Designing a minibinder against the Tdi1 C-terminal domain

The binder covers a two-part surface on a bacterial protein containing the C-terminal domain of the type VI secretion immunity protein Tdi1. One part is a hydrophobic helical face bordered by charged residues, and the other is a strand near the end of the chain. Structures and binding outcomes alike are computational predictions, with no experimental measurement behind them.

Target: MPLTWNDLTVSFTHIDRNKLVEDWKWLVGQSLPILVTSIGDAFLQNESGEIYWLIAGSAEFEKVAESYEEFKIKLQDNELLNEWFLVPLVLQLKEQGSVLERGKLYGFKRLPVLGGKYEPENFELTDIEIHFALSGQMNFLIKDLPDGTQVNFRVSE

Starting binder: SSERAREIEEAAREVFDRGEELSDEDGVVEITREQFLALFARFADRDSAELSRKFLRYFFLPRR

Predicted complex (target, then binder):
């Protein structure tokens, strides 16, 4: 098929794993990233070896496997691949000429939590570190607001 | 070094000033100049246009 693992994942070997998710520590604790998807999500492993899925657009953090070995088995499930990696969306982005560069991912133009949609026009090539920093800080700033709250920002000194 | 520090602060000030023009007076969430500068400085070696665009879209532009 037209997509490979290089299309669905982003290498972060040039980045300290703690640094990559430092703006998400309020949610992910001591878990460390083991895989970053091309649409800006991550899978993290905790000290017990459990695997969690960080959905960066909405600040969701859910367990998906009890171990790395179980996670690898689940990665062979086409339905989970489509869900976790948003395979149809990545295919659309690639076919439109948006080709991943080293250190980049398909990042949101506008975060889903702020009304952005999971559609090709809401994505652009984004530095992986900028993506996790801004999505983590923004989600933290609004985490205690009721669902559906209209979010507006005010600049102060 | 000091030249770069001034360039970083100037770029961040331009984005911050633009954000102030776009801010809703009744904003629900507050971002300070210090927080903005610190975050901007972390990525000073990145494409400044990308950084500015992301900051404005994430923090300051109207939703929807």
């Amino acid at each position: 098929m037209p997509l490979t693992w290089n299309d669905l994942t982003v290498s972060f070997t040039h980045i300290d794993r703690n640094k990559l998710v430092e703006d998400w520590k309020w949610l992910v604790g001591q878990s460390l990233p083991i895989l970053v998807t091309s649409i800006g999500d991550a899978f993290l492993q905790n000290e017990s070896g459990e695997i969690y899925w960080l959905i960066a657009g909405s600040a969701e953090f859910e367990k998906v496997a009890e171990s790395y070995e179980e996670f690898k088995i689940k990665l062979q499930d086409n339905e989970l691949l489509n869900e976790w990696f948003l395979v149809p969306l990545v295919l659309q982005l690639k076919e439109q000429g948006s080709v991943l560069e080293r250190g980049k991912l398909y990042g949101f133009k506008r975060l889903p939590v702020l009304g952005g949609k999971y559609e090709p026009e809401n994505f652009e090539l984004t530095d992986i570190e900028i993506h996790f920093a801004l999505s983590g800080q923004m989600n933290f700033l609004i985490k205690d607001l009721p669902d559906g709250t209209q979010v507006n920002f005010r600049v102060s000194e | 070094s000091s030249e770069r520090a001034r360039e970083i602060e100037e770029a961040a000030r331009e984005v911050f000033d633009r954000g102030e023009e776009l801010s809703d007076e009744d904003g629900v969430v507050e971002i300070t100049r210090e927080q903005f500068l610190a975050l901007f400085a972390r990525f000073a070696d990145r494409d400044s246009a990308e950084l500015s665009r992301k900051f404005l879209r994430y923090f300051f532009l109207p939703r929807r």

The 64-residue binder lays its second and third helices over the helical face and pairs its own strand with the target's N152 to S156. Residues below belong to the binder unless assigned to the target. Each variant is built on and compared with the current lead, initially the starting design.

With G19→Y, V29→Y and R46→S in place, the binder is predicted to underperform the current lead. No reliable pose emerges. V29 rests on the target's L141 and F153, where tyrosine may be too bulky, and serine cannot reproduce R46's salt bridges to the target's D127 and E129. G19 only grazes the target.

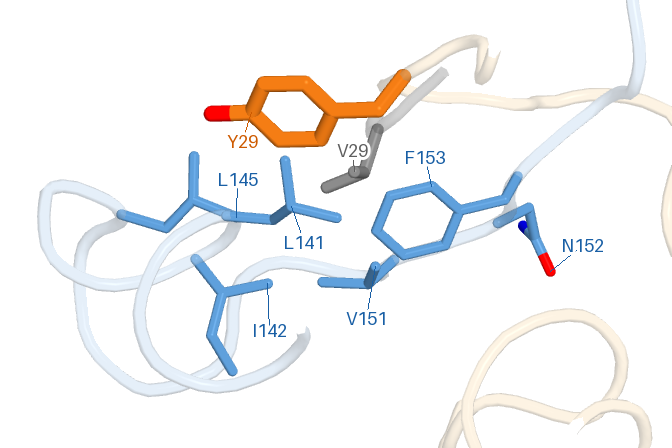
V29→Y near the target's L141 and F153, with the old side chain gray, the new one orange and target residues blue. Here and below, any dashes link polar atoms that lie close in one sampled model; only those that persist from model to model count as bonds in the text.

Together, G27→E, R53→Q and K54→R render the modelled binder less sticky toward the target. E27 gains backbone hydrogen bonds with the target's Q150 and N152, but Q53 gives up a salt bridge to its E124. R54 keeps its own bridge to that glutamate while losing lysine's contacts with the target's F108 backbone and L134. The losses apparently outweigh the gains.

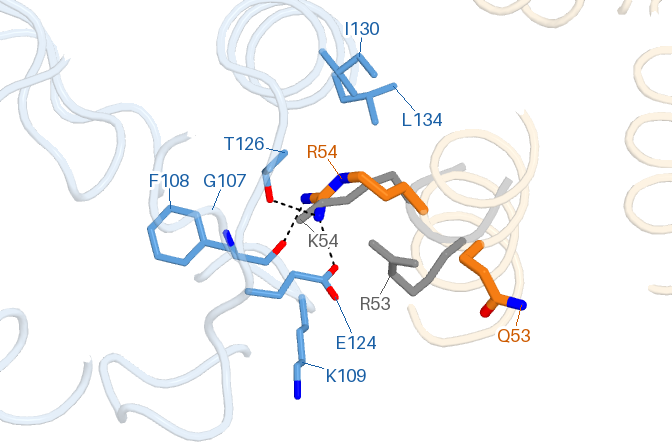
K54→R and R53→Q near the target's F108, E124 and T126.

If R42→I, R53→Q and F59→D are introduced, the predicted verdict is severe impairment. The complex has no dependable pose. Both arginines form salt bridges in the lead, R42 with the target's E22 and D23. Aspartate also puts a charge where F59 meets the target's M138, L141 and F153, probably a costly place to bury one.

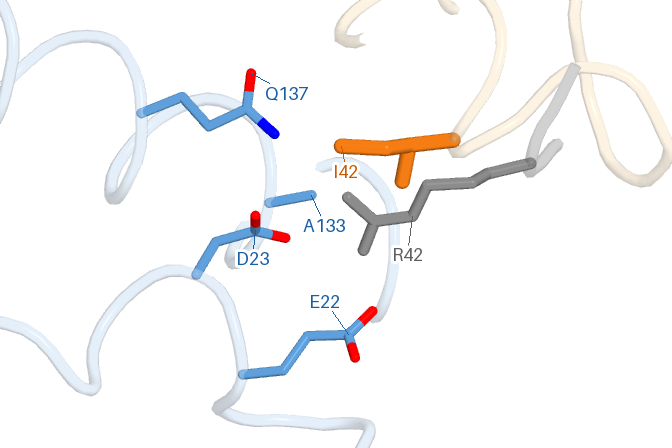
R42→I near the target's E22 and D23.

Predicted binding after F43→Y and F59→H is much weaker, and the binder's placement becomes uncertain. F43 lies against the target's E129, I130 and A133. Both replacements keep a ring but add polarity, suggesting that at least one of these sites needs a fully nonpolar side chain.

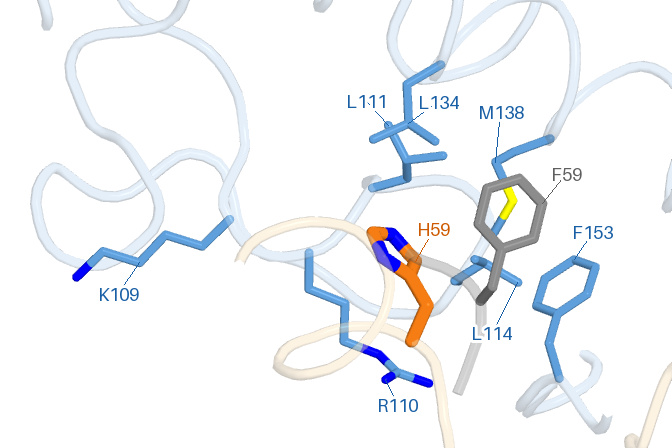
F59→H near the target's L134, M138 and F153.

Carrying E30→A and Y58→E, the binder appears to fall far short of the current lead, with no trustworthy model of the complex. Alanine removes the side chain that hydrogen-bonds to the target's S156. Glutamate replaces a ring that covers the target's L111 and L134 and bonds to its F108 backbone, and a charge probably suits those leucines poorly.

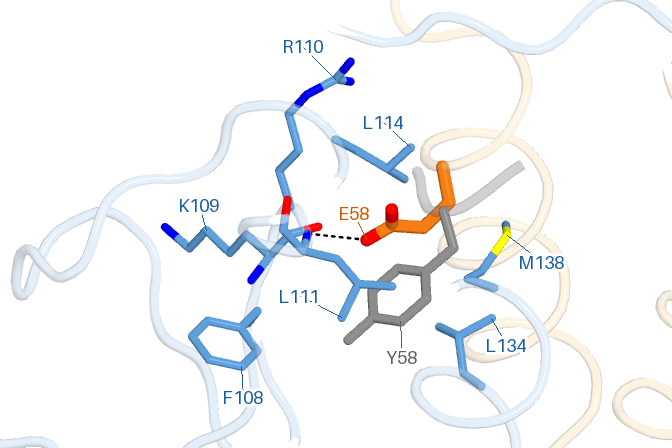
Y58→E near the target's F108, L111 and L134.

V28→N and R63→S make the binder stickier in the prediction, and this variant becomes the current lead. V28 hardly reaches the target, whereas N28 hydrogen-bonds to the backbone of the target's Q150 and N152. D24 and G27 gain hydrogen bonds to the same strand. Position 63 makes little contact before or after, so extended strand pairing is the likelier explanation, though neither replacement is tested alone.

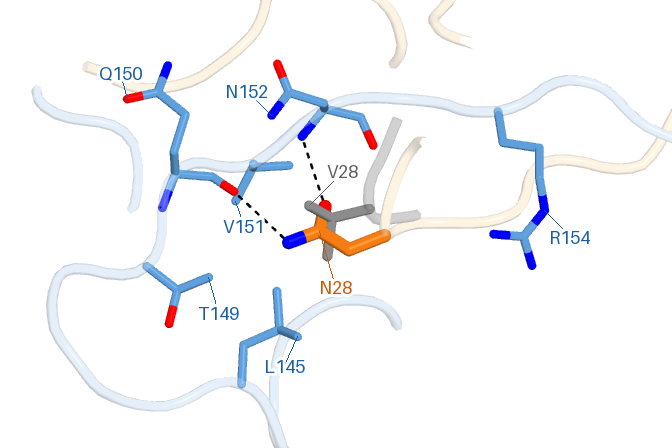
V28→N near the target's Q150, V151 and N152.

Introducing F16→H and R42→W brings a large predicted impairment and leaves the pose unresolved. Histidine is a more polar partner than phenylalanine for the target's V155. Tryptophan, like isoleucine earlier, cannot form R42's salt bridges with the target's E22 and D23.

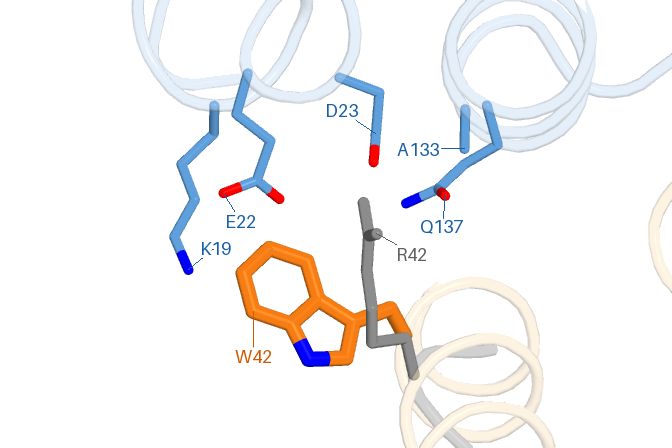
R42→W, laid onto the earlier design's pose, near the target's E22 and D23.

After N28→E and K54→R, computed binding is weaker. E28 retains the backbone pairing with the target's N152 but loses asparagine's additional hydrogen bonds, as expected for a side chain that cannot donate one. R54 again keeps the salt bridge to the target's E124 while losing touch with its F108 and L134.

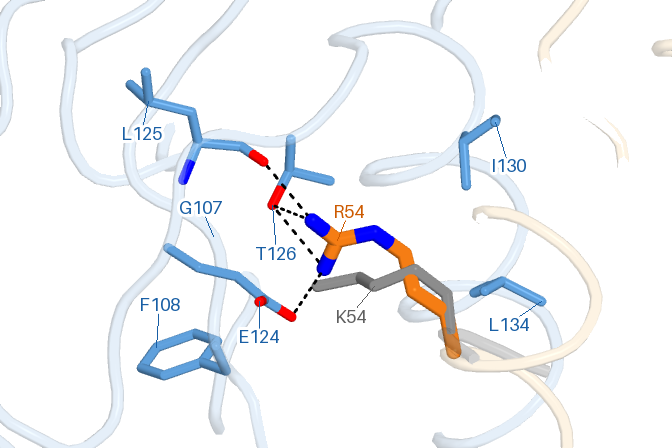
K54→R near the target's F108, E124 and L134.

With F16→W, Y58→H and P62→G, the binder is predicted to outbind the current lead, and all three are carried forward. W16 still rests on the target's V155, which S23 now touches too. H58 keeps contact with the target's L111 and L134 but lacks tyrosine's bond to its F108, and G62 preserves a backbone hydrogen bond to its R110. These small differences do not clearly explain the gain.

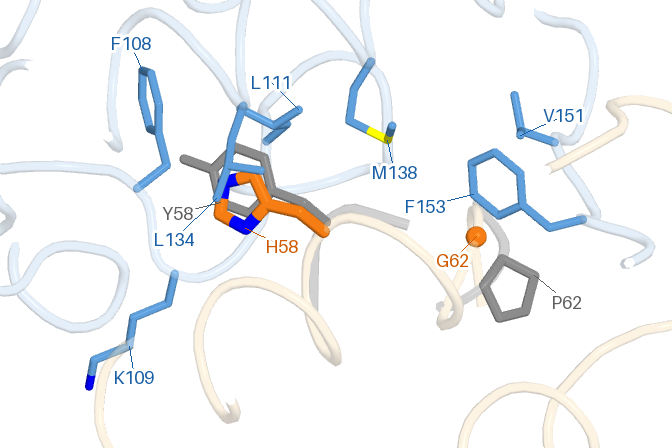
Y58→H and P62→G near the target's L111, L134 and F153.

S23→L and H58→E leave the modelled binder far less sticky. L23 extends its contacts from the target's V155 to F153 and R154, but R33 loses its backbone pairing with the target's S156. E58 bonds to the backbone of the target's L111 while letting go of L134. Both variants with glutamate here fare badly, suggesting that these leucines prefer an uncharged ring.

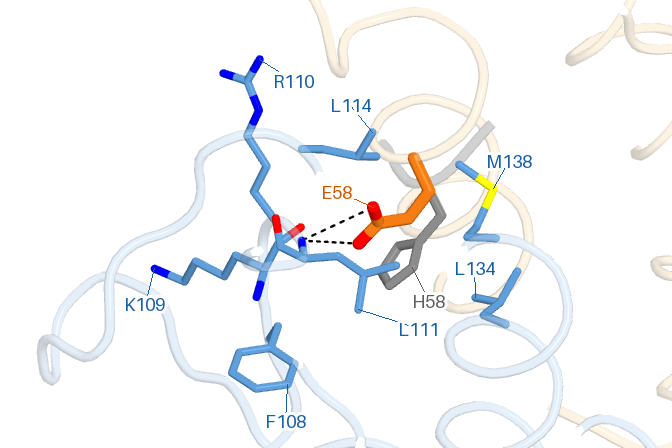
H58→E near the target's L111 and L134.

For K54→L with S63→A, the computed verdict is improvement, making this the current lead. Leucine trades lysine's salt bridge and hydrogen bonds for packing on the target's I130, while H58 picks up the bond to the target's F108 backbone. S63, by now lying against the target's V151, becomes an alanine that also touches its F153. Added hydrophobic contact at either site could account for the gain.

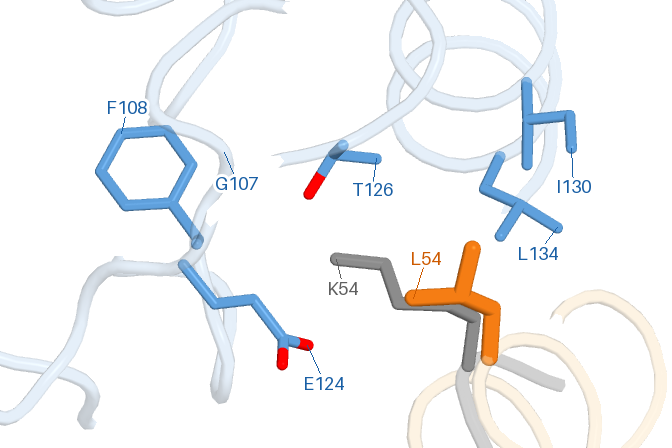
K54→L near the target's E124, T126 and I130.

Binding after E25→D, R33→H and R46→A is expected to be much weaker. Position 25 still only brushes the target's R154, and H33 keeps arginine's contacts with the target's S156 and E157. The clearest change is at A46, which abandons the salt bridges to the target's D127 and E129, although some packing along the strand also disappears.

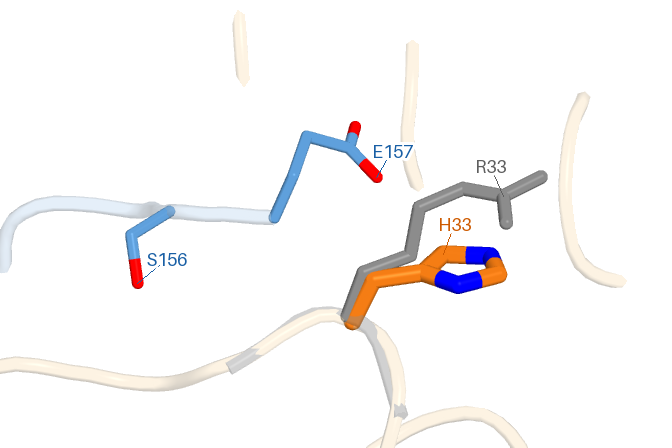
R33→H near the target's S156 and E157.

With G27→Y and V29→Q in place, the binder is predicted to trail the current lead by a wide margin. Y27 gains packing on the target's N152 and R154, but neighboring S23 and D24 lose contacts. Q29 maintains the backbone pairing yet leaves the target's L141 and sets a polar amide among its L145, V151 and F153, a probable mismatch.

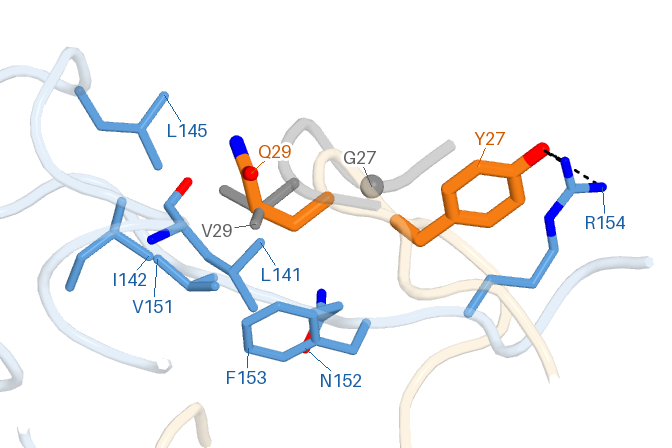
V29→Q and G27→Y near the target's L141, F153 and R154.

In the model, E20→Y, E30→Q and F55→H render the binder much less sticky, and no convincing pose is found. In the lead, E20 touches the target's V155, E30 lies along its R154 and S156, and F55 covers its L134. Greater polarity against that leucine is one plausible cause among the three changes.

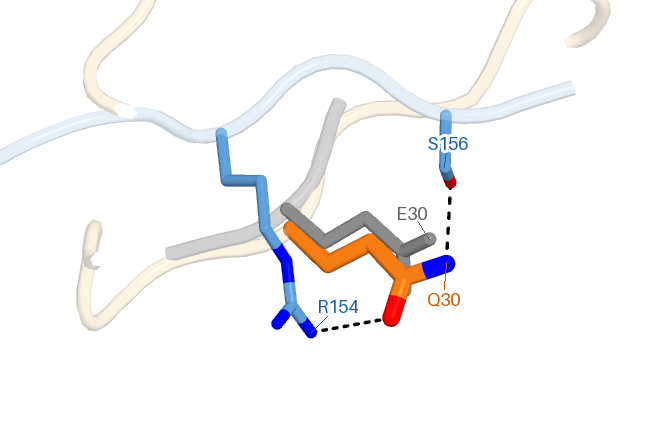
E30→Q near the target's R154 and S156.

If D24→E and E30→Q are introduced, the prediction is major impairment. The longer E24 loses aspartate's packing on the target's N152 and the backbone bond with its F153. Q30 loses the hydrogen bond to the target's S156 and scarcely touches the strand. Even conservative replacements seem able to loosen this edge.

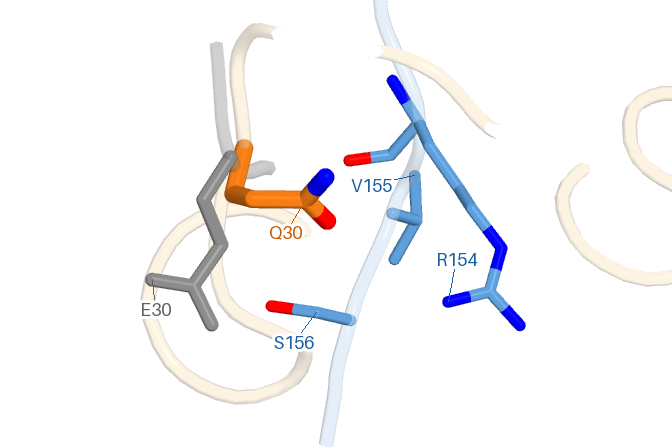
E30→Q beside the target's R154, V155 and S156.

Computed binding after I31→S and F55→Y is far weaker, with no credible pose. I31 pairs with the target's strand and packs on its F153. Serine offers less nonpolar surface and generally favors strands less, while tyrosine adds a hydroxyl to the ring lying against the target's L134. Either could be responsible.

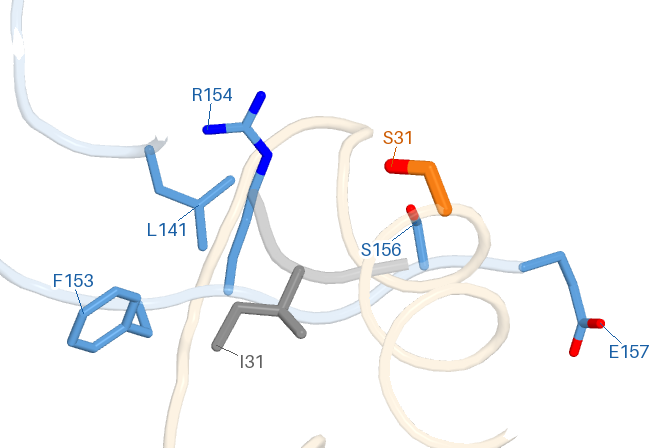
I31→S, laid onto the earlier design's pose, near the target's F153, R154 and S156.

The best design overall differs from the start by F16→W, V28→N, K54→L, Y58→H, P62→G and R63→A. It is predicted to bind far better than the starting design, and its interface is modelled with confidence.

Final binder: SSERAREIEEAAREVWDRGEELSDEDGNVEITREQFLALFARFADRDSAELSRLFLRHFFLGAR

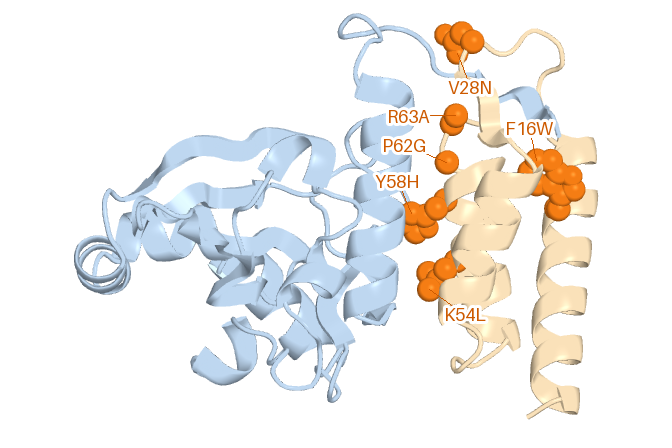
The final complex, with the target pale blue, the binder pale orange and side chains that differ from the start as orange spheres.

Because every variant combines replacements, preferences at single positions remain inferences. Along the target's strand, the predictions favor backbone pairing through positions 28 to 33, with a hydrogen-bond donor such as asparagine at 28 and branched hydrophobic side chains at 29 and 31. They also favor keeping D24, G27 and E30, and a large aromatic at 16 against the target's V155.

Over the target's I130, A133, L134 and M138, they favor nonpolar cover from F43, L51, L54, F55 and F59, with tyrosine or histidine at 58. At the acidic rim, they favor arginines at 42, 46, 53 and 57, facing the target's E22, D23, D127, E129 and E124. Small residues at 62 and 63 suit the tail. The changes to avoid, by these predictions, are charge or added polarity at the phenylalanine sites, glutamate at 58, arginine at 54, bulky or polar side chains at 29, and loss of the rim's salt bridges from R42, R46 or R53.